Biochemist: The target is a ChbG/HpnK family deacetylase: MKDIVEKLGYLPTDKLLIIHADDAGLCFAENEATKKALEKGIVNSTSIMMPCSWAYEMAVYAKENPQFDYGIHLTLTCEWKNYKFGPVLSAAEVPSLVDKNGHFYPKRAMVKQNVNPSEVKKELKAQIELAIAWGVKPTHLDSHMFCLGLTKEIINVYRELGKEYNLAIFLSKQLLGDFNMETEKYILDTDFTIESVFTGEWKWFDGAGLDAYYKHAIESLQNGINIILIHPAFNNEEMQWVAIDHPNFGAEWRQVDFDFFTDKSTQKLLKEKEVKLITWRDIKKVLS

The starting minibinder is: MTALEERALKIFLAANQASDDMTDEQADEYRDEFVNMAIEKINEGKSNADVADYLKEQMRKRFG

Predicted structure:
Amino acid sequence: MKDIVEKLGYLPTDKLLIIHADDAGLCFAENEATKKALEKGIVNSTSIMMPCSWAYEMAVYAKENPQFDYGIHLTLTCEWKNYKFGPVLSAAEVPSLVDKNGHFYPKRAMVKQNVNPSEVKKELKAQIELAIAWGVKPTHLDSHMFCLGLTKEIINVYRELGKEYNLAIFLSKQLLGDFNMETEKYILDTDFTIESVFTGEWKWFDGAGLDAYYKHAIESLQNGINIILIHPAFNNEEMQWVAIDHPNFGAEWRQVDFDFFTDKSTQKLLKEKEVKLITWRDIKKVLS
Amino acid sequence: MTALEERALKIFLAANQASDDMTDEQADEYRDEFVNMAIEKINEGKSNADVADYLKEQMRKRFG
Repeated sequence: MKDIVEKLGYLPTDKLLIIHADDAGLCFAENEATKKALEKGIVNSTSIMMPCSWAYEMAVYAKENPQFDYGIHLTLTCEWKNYKFGPVLSAAEVPSLVDKNGHFYPKRAMVKQNVNPSEVKKELKAQIELAIAWGVKPTHLDSHMFCLGLTKEIINVYRELGKEYNLAIFLSKQLLGDFNMETEKYILDTDFTIESVFTGEWKWFDGAGLDAYYKHAIESLQNGINIILIHPAFNNEEMQWVAIDHPNFGAEWRQVDFDFFTDKSTQKLLKEKEVKLITWRDIKKVLS
Repeated sequence: MTALEERALKIFLAANQASDDMTDEQADEYRDEFVNMAIEKINEGKSNADVADYLKEQMRKRFG
């Protein structure tokens, strides 16, 4: 939609930004960092992993704080070594979605290789409906590890869910390409997409630092709609054990995400670069 | 564990996260082999990023 920036009330030359906290609901350390980040006013959108043990606590927070922007972080993977979870439906209802122990697959290729799209749709409807039943008023869908981009059929399920529940959905040809999913050809001209997407990279984390990456990202924003994806959590013993053997997006990484996006110097940088913060709630209003 | 071994292990774990080629069981079973490959490349003067890329290539070659 070529005029969405103007429908949002902005100029075509404005730099619009969503700073999106993924993985709410994962654990206590994730929820507390997410809540505090939203309350600081720079982080302006989040999405909740309904299969995770702390999703209920985050849903209660969302019900009590309806002013913030919440989505559903559609989940078909569990990448953690020991912190295992599975579908909200029983394994018997969605057997293609789980391994022999009833847990989600840890890697995108295993999801792509094994899942039945009708079972994907059934489970993801259940994730959305559980959030709504617990009092979340969602504005958007996105996906953990971008798994809704894996195949033509799964992308179609994603569109159908967005339409059925009247939610914006996060799609990006750039991100499909960056993850080598080879599915960007299945994105339709009528799909809303965001084509300026920033997510941390291990080479930055291991090198100059994620704070340097995020400063670079803010300085590289394009005219129109941009999104920065972060995963804030406190680096405590809980998060360290959740993320055992996971240096990418681990406890230390997630603490940097929290620190950078709650720092006053980041707010000053956004103001200096004339960045306009927007939410998925704003986008949903102009897409419907 | 030595500092070299800790660095090599961190690189292996990062490479495995970025790879679709190994199951969790294979990552546990072949950990020492890949850590030793990483140590060898570190000793050749390769950067962490170059070592990680090398390990991902070896994972694909063997398990891909």

How does it sit?

Structural biologist: The structures and binding effects are all computed and would need testing at the bench. In the binder's first helix, Ile11 and Ala14 rest against the target's Trp202, Leu13 against Asp245 and Pro247, and Gln17 against His246 and Asn248. The following loop runs along the target's Lys107 to Met110. The second helix offers charged side chains to Lys81, Lys84 and Asp245, and the third meets Trp202 and Asp206.

Biochemist: Tell me what D20K does to affinity for the target.

Structural biologist: It is predicted to lower it sharply. Asp20, in the binder's loop, lies against the target's Ala109; with lysine, no reliable binding arrangement emerges. A positive charge is probably unwelcome beside the target's Lys107 and Arg108.

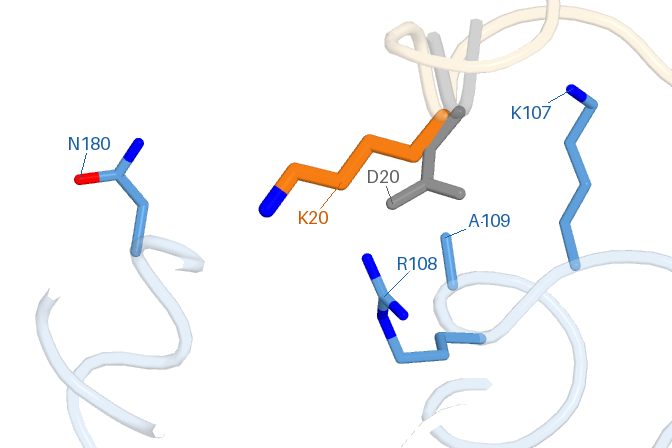
D20K near the target's Lys107, Arg108 and Ala109, with the old side chain gray, the new one orange and target residues blue. Dashes in these pictures mark polar contacts in a single prediction; only those that persist from model to model count as bonds in the text.

Biochemist: Is binding preserved, improved, or reduced following K10R with D20E?

Structural biologist: Improved, by prediction, making this the current lead. Glu20 keeps the Ala109 contact, hydrogen-bonds to the backbone of Arg108 and Ala109, and forms a salt bridge with Arg108. Arg10, in the first helix, only grazes the target, as lysine did. Glutamate's longer reach is the likelier explanation, though the replacements arrive together.

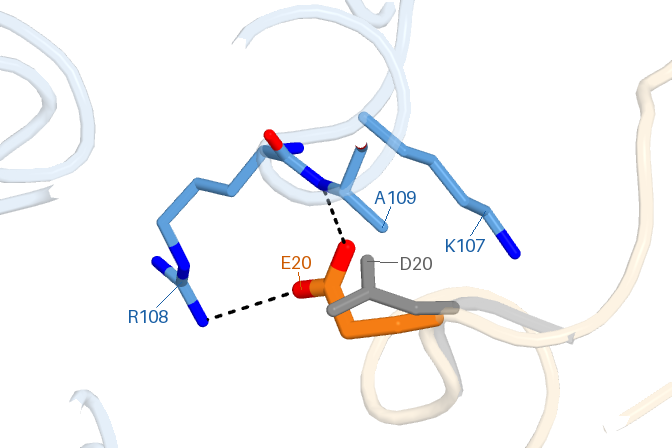
D20E beside the target's Lys107, Arg108 and Ala109.

Biochemist: Characterise the effect of T23L with D28Y.

Structural biologist: Very unfavourable: predicted binding suffers badly. In the current lead, the loop's Thr23 rests on the target's Met110, while Asp28 in the second helix just brushes Lys81. The larger, more hydrophobic pair cannot be placed with confidence, and I can't say which is responsible.

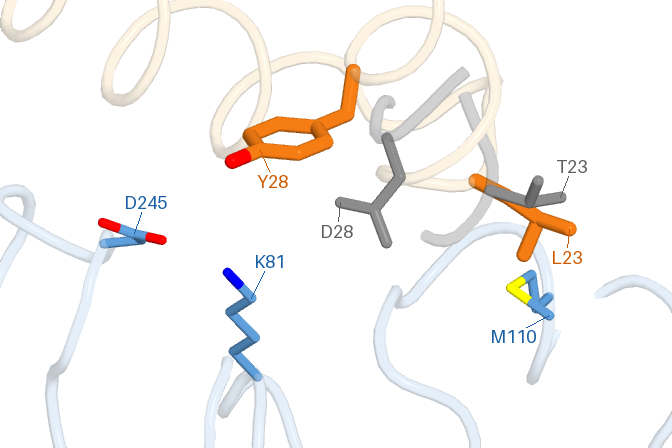
T23L and D28Y with the target's Lys81, Met110 and Asp245.

Biochemist: Can S19T with E20L be regarded as beneficial for engaging the target?

Structural biologist: No, it is predicted to be highly detrimental, leaving no dependable docking. Ser19 bonds to the target's Lys107 through its backbone, which threonine could in principle also do. Leucine cannot reproduce Glu20's salt bridge or side-chain hydrogen bonds, so I suspect it more, without excluding threonine.

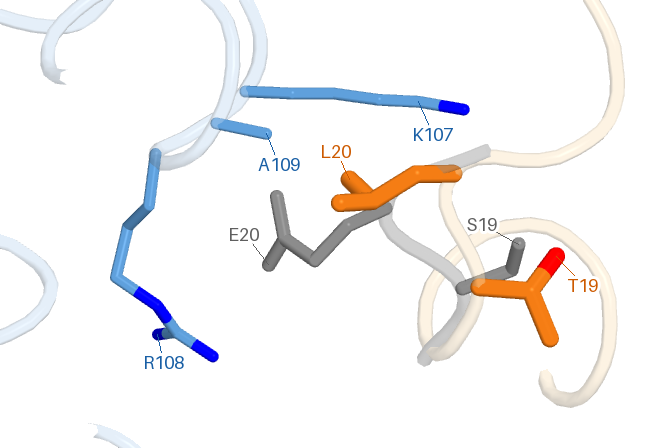
S19T and E20L near the target's Lys107, Arg108 and Ala109.

Biochemist: What does E20N alone do to affinity?

Structural biologist: It lowers predicted affinity greatly. Asn20 still touches Ala109, but the salt bridge and the bonds to the target's backbone vanish. A hydrogen bond from the binder's Gln17 to His246 doesn't compensate. Polarity alone seems insufficient: asparagine lacks both glutamate's charge and its length.

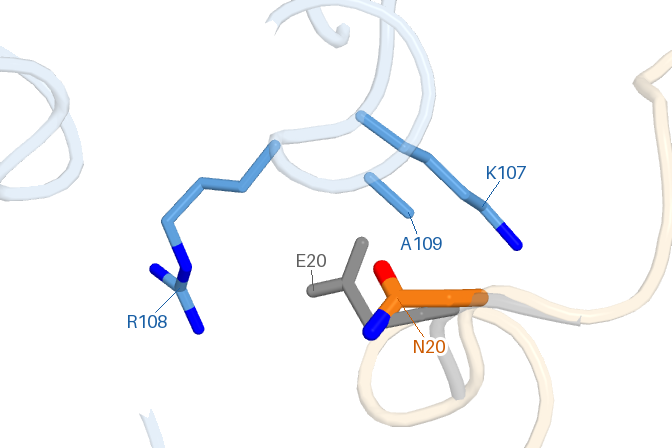
E20N beside the target's Lys107, Arg108 and Ala109.

Biochemist: Is binding preserved, improved, or reduced following T23M?

Structural biologist: Reduced, in the prediction. Methionine lies against the target's Met110 just as threonine does, and the Gln17 bond to His246 appears again. The contacts don't explain the decline; perhaps a compact side chain suits this loop better.

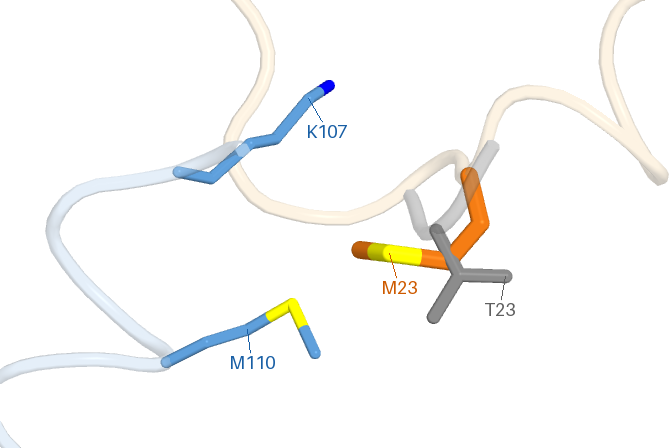
T23M with the target's Lys107 and Met110.

Biochemist: Characterise the effect of L13N.

Structural biologist: Unfavourable: modelled binding suffers. Asn13 keeps leucine's neighbours on the target, Asp245 and Pro247, and Gln17 again bonds to His246. A polar amide is presumably a poorer partner for the proline ring, and asparagine also supports a helix less well.

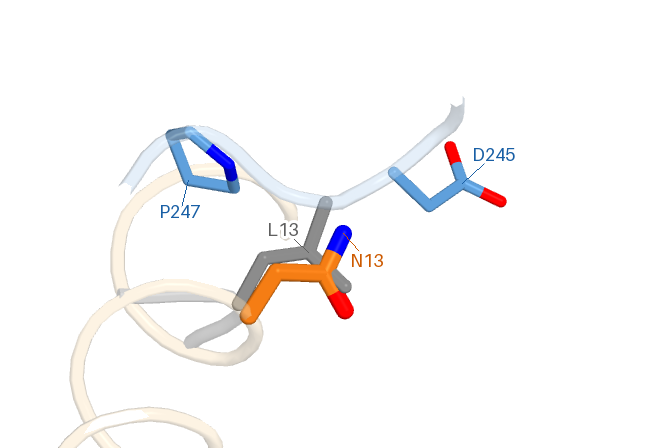
L13N against the target's Asp245 and Pro247.

Biochemist: Can E20D with N48D be regarded as beneficial?

Structural biologist: No, it is predicted to be detrimental. Asp20 touches Ala109 but loses glutamate's polar interactions despite having the same charge. In the third helix, Asn48 hydrogen-bonds to the target's Asp206; Asp48 instead contacts Trp202 and puts a negative charge near Asp206. Either could contribute.

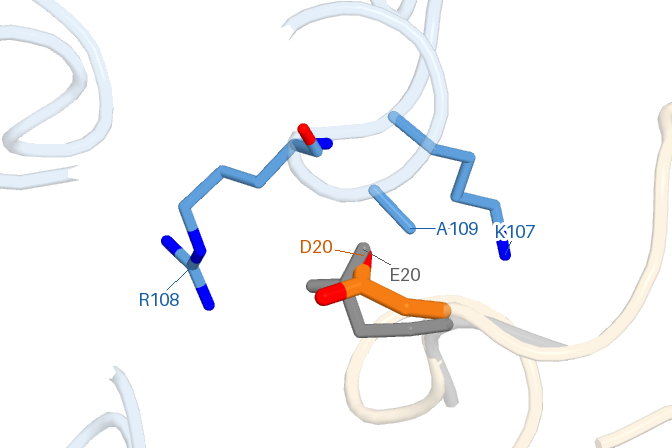
E20D near the target's Lys107, Arg108 and Ala109.

Biochemist: Tell me what L13N with E20D does to affinity.

Structural biologist: It lowers predicted affinity steeply. Asn13 retains Pro247 but loses Asp245, whose backbone now bonds to the binder's Gln17. Asp20 again holds only Ala109. The drop exceeds that for L13N alone, suggesting that shortening the acid carries its own cost.

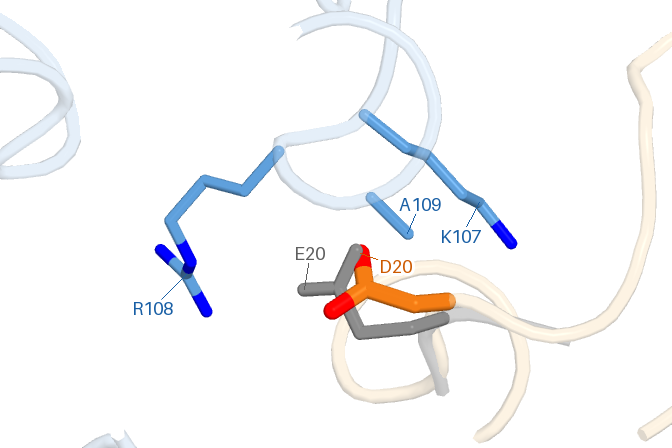
E20D, from the design also carrying L13N, with the target's Lys107, Arg108 and Ala109.

Biochemist: Is binding preserved, improved, or reduced following Q17N?

Structural biologist: Improved, as computed, and this becomes the current lead, retaining Arg10 and Glu20. Asn17 keeps glutamine's contacts with His246 and Asn248, including the bond to Asn248's backbone, and adds a hydrogen bond to His246. Glu20 also settles against Arg108. Glutamine reaches His246 in some weaker designs too, so the shorter amide's overall fit may matter more than that bond alone.

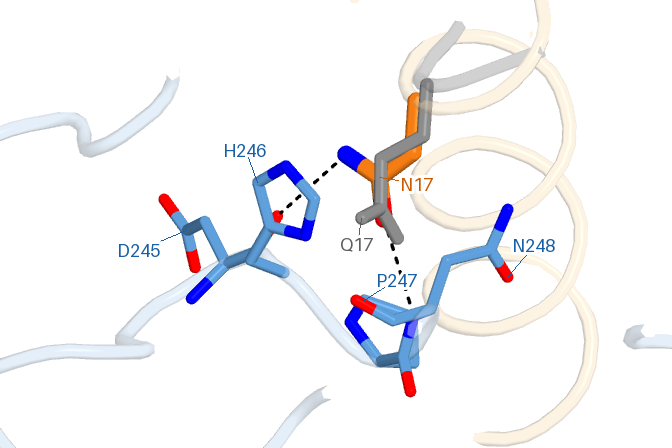
Q17N beside the target's loop from Asp245 to Asn248.

Biochemist: Characterise the effect of N16Q with M22F.

Structural biologist: Unfavourable: binding is expected to suffer. Both positions keep their backbone bonds to the target's Lys107, but Gln16, in the first helix, loses asparagine's side-chain bond to it. Elsewhere the binder's Ala14 loses its backbone bond to Asn248, Thr23 leaves Met110, Asp24 loses its salt bridge with Lys84, and Asp28 approaches the like-charged Asp245. That suggests the loop region shifts, though either replacement could cause it.

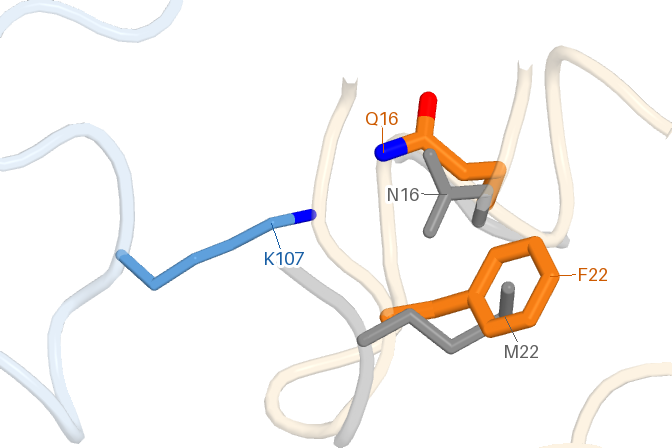
N16Q and M22F around the target's Lys107.

Biochemist: Can A18E be regarded as beneficial?

Structural biologist: No, it looks inconsequential in the prediction. Ala18, ending the first helix, hardly reaches the target's Asn248, whereas glutamate hydrogen-bonds to it. The binder's Asp24 also meets Pro106, but Ala14 loses its backbone bond to Asn248. The gains and loss may cancel, and the current lead keeps alanine.

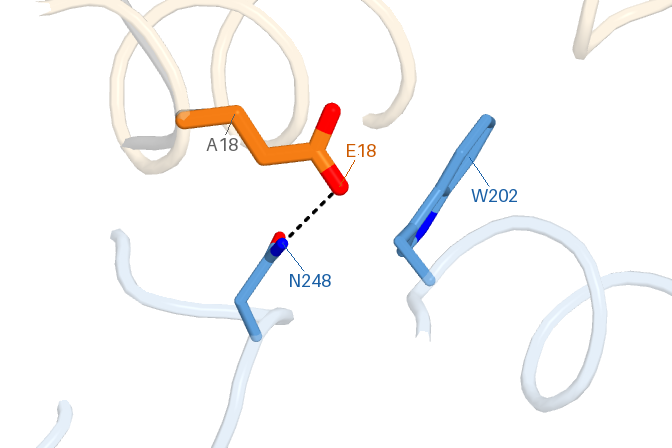
A18E with the target's Trp202 and Asn248.

Biochemist: What does A52F do to affinity?

Structural biologist: It raises predicted affinity and joins the current lead. Ala52, in the third helix, touches only the target's Trp202; phenylalanine reaches both Trp202 and Lys203. Its ring plausibly buries more of the indole and the lysine's hydrocarbon stem. Asp24 gains Pro106 and Ala14 loses its Asn248 bond, but A18E does that too without benefit, which points to the ring.

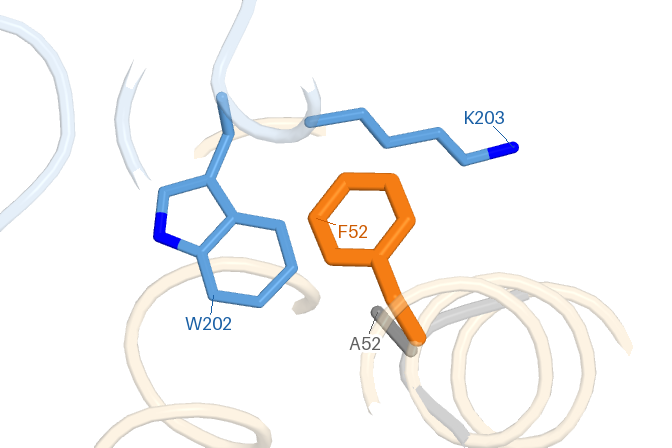
A52F against the target's Trp202 and Lys203.

Biochemist: Is binding preserved, improved, or reduced following D28N?

Structural biologist: Preserved, by prediction. Neither side chain makes a lasting contact with the target from this second-helix position, so the charge seems dispensable. The current lead keeps Asp28.

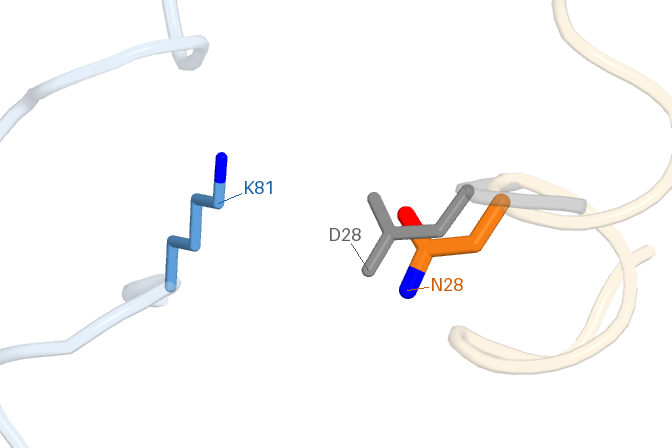
D28N near the target's Lys81.

Biochemist: Characterise the effect of N17L with F52M.

Structural biologist: Strongly unfavourable: predicted binding suffers, and no trustworthy placement remains. Leucine cannot supply Asn17's hydrogen bonds to His246 and Asn248, and methionine replaces the ring against Trp202 and Lys203 with a flexible chain. Both patches change together, so their shares are unknown.

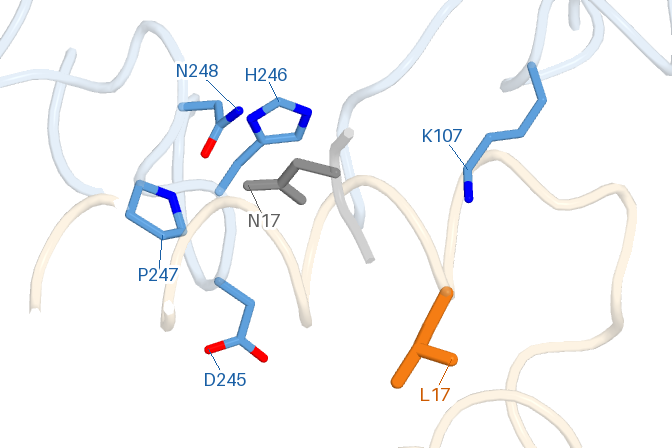
N17L, laid onto the earlier design's pose, with the target's Lys107 and Asp245 to Asn248.

Biochemist: Can N48Y with A49K be regarded as beneficial?

Structural biologist: No, the computed effect is negligible, and neither is kept. Tyr48 merely skims the target's Asp206, giving up asparagine's hydrogen bond, while Lys49 lies against Lys203 as alanine does. The binder's Arg7 gains a salt bridge with Asp206, and Ile11 leaves Trp202. These exchanges may balance out.

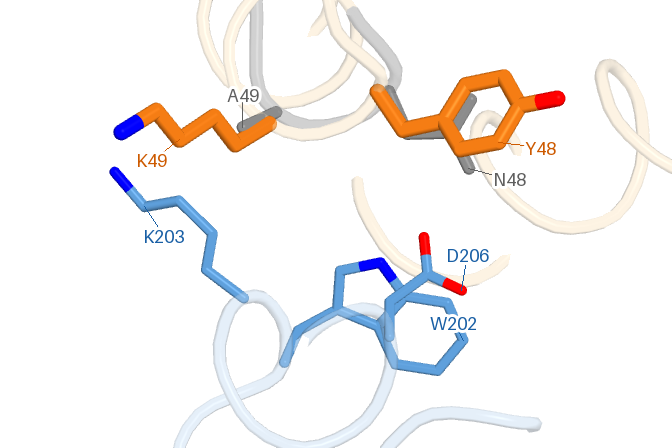
N48Y and A49K with the target's Trp202, Lys203 and Asp206.

Biochemist: Tell me what N16D does to affinity.

Structural biologist: It leaves predicted affinity about unchanged, so Asn16 stays. The backbone bond to the target's Lys107 persists, and the side-chain hydrogen bond becomes a salt bridge. Either short polar residue seems adequate, perhaps because pairing charges barely repays the cost of shedding their water.

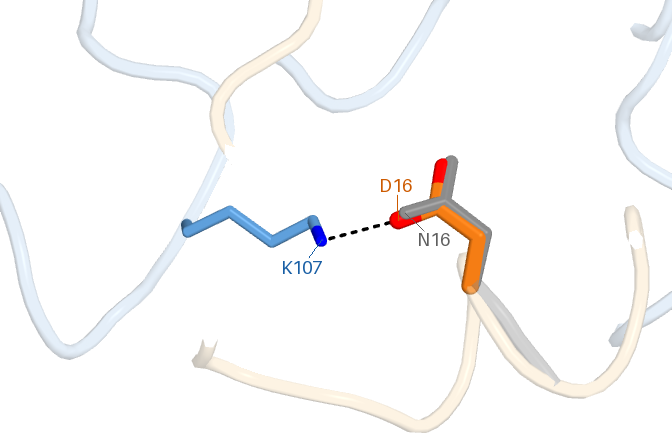
N16D beside the target's Lys107.

Biochemist: Which design is best overall?

Structural biologist: The one carrying K10R, Q17N, D20E and A52F: MTALEERALRIFLAANNASEDMTDEQADEYRDEFVNMAIEKINEGKSNADVFDYLKEQMRKRFG

Its predicted binding is far better than the starting design's, and its interface is modelled with confidence.

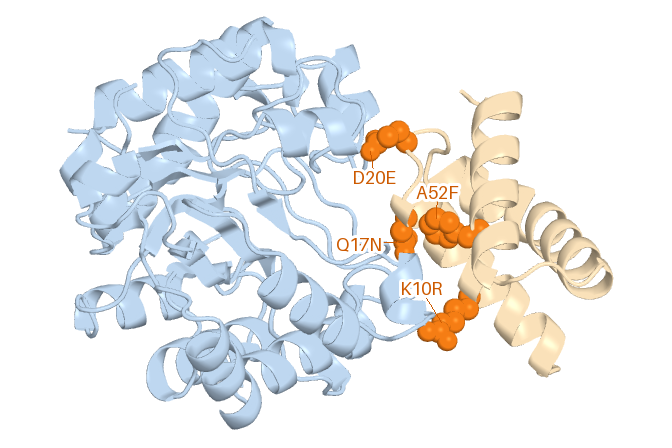
The final complex, with the target pale blue, the binder pale orange and side chains that differ from the start as orange spheres.

Biochemist: What does this target want from a binder?

Structural biologist: The predictions favour glutamate at binder position 20, with the charge and reach to engage Arg108 and the adjoining backbone. They favour asparagine at 17 for His246 and Asn248, leucine at 13 against Pro247, and phenylalanine at 52 over Trp202 and Lys203, with Ile11 and Ala14 also covering Trp202. Lys107 is held by the binder's backbone at 16, 19 and 22, and by asparagine or aspartate at 16. The binder's Asp24, Arg31 and Asp53 add salt bridges to Lys84, Asp245 and Lys203 respectively.

They argue against a positive, neutral or shorter side chain at 20, asparagine at 13 and methionine in place of Thr23. Leucine at 17 and an acid at 48, beside Asp206, are suspect, though seen only in combinations. Glutamate at 18 and asparagine at 28 are tolerated without predicted gain.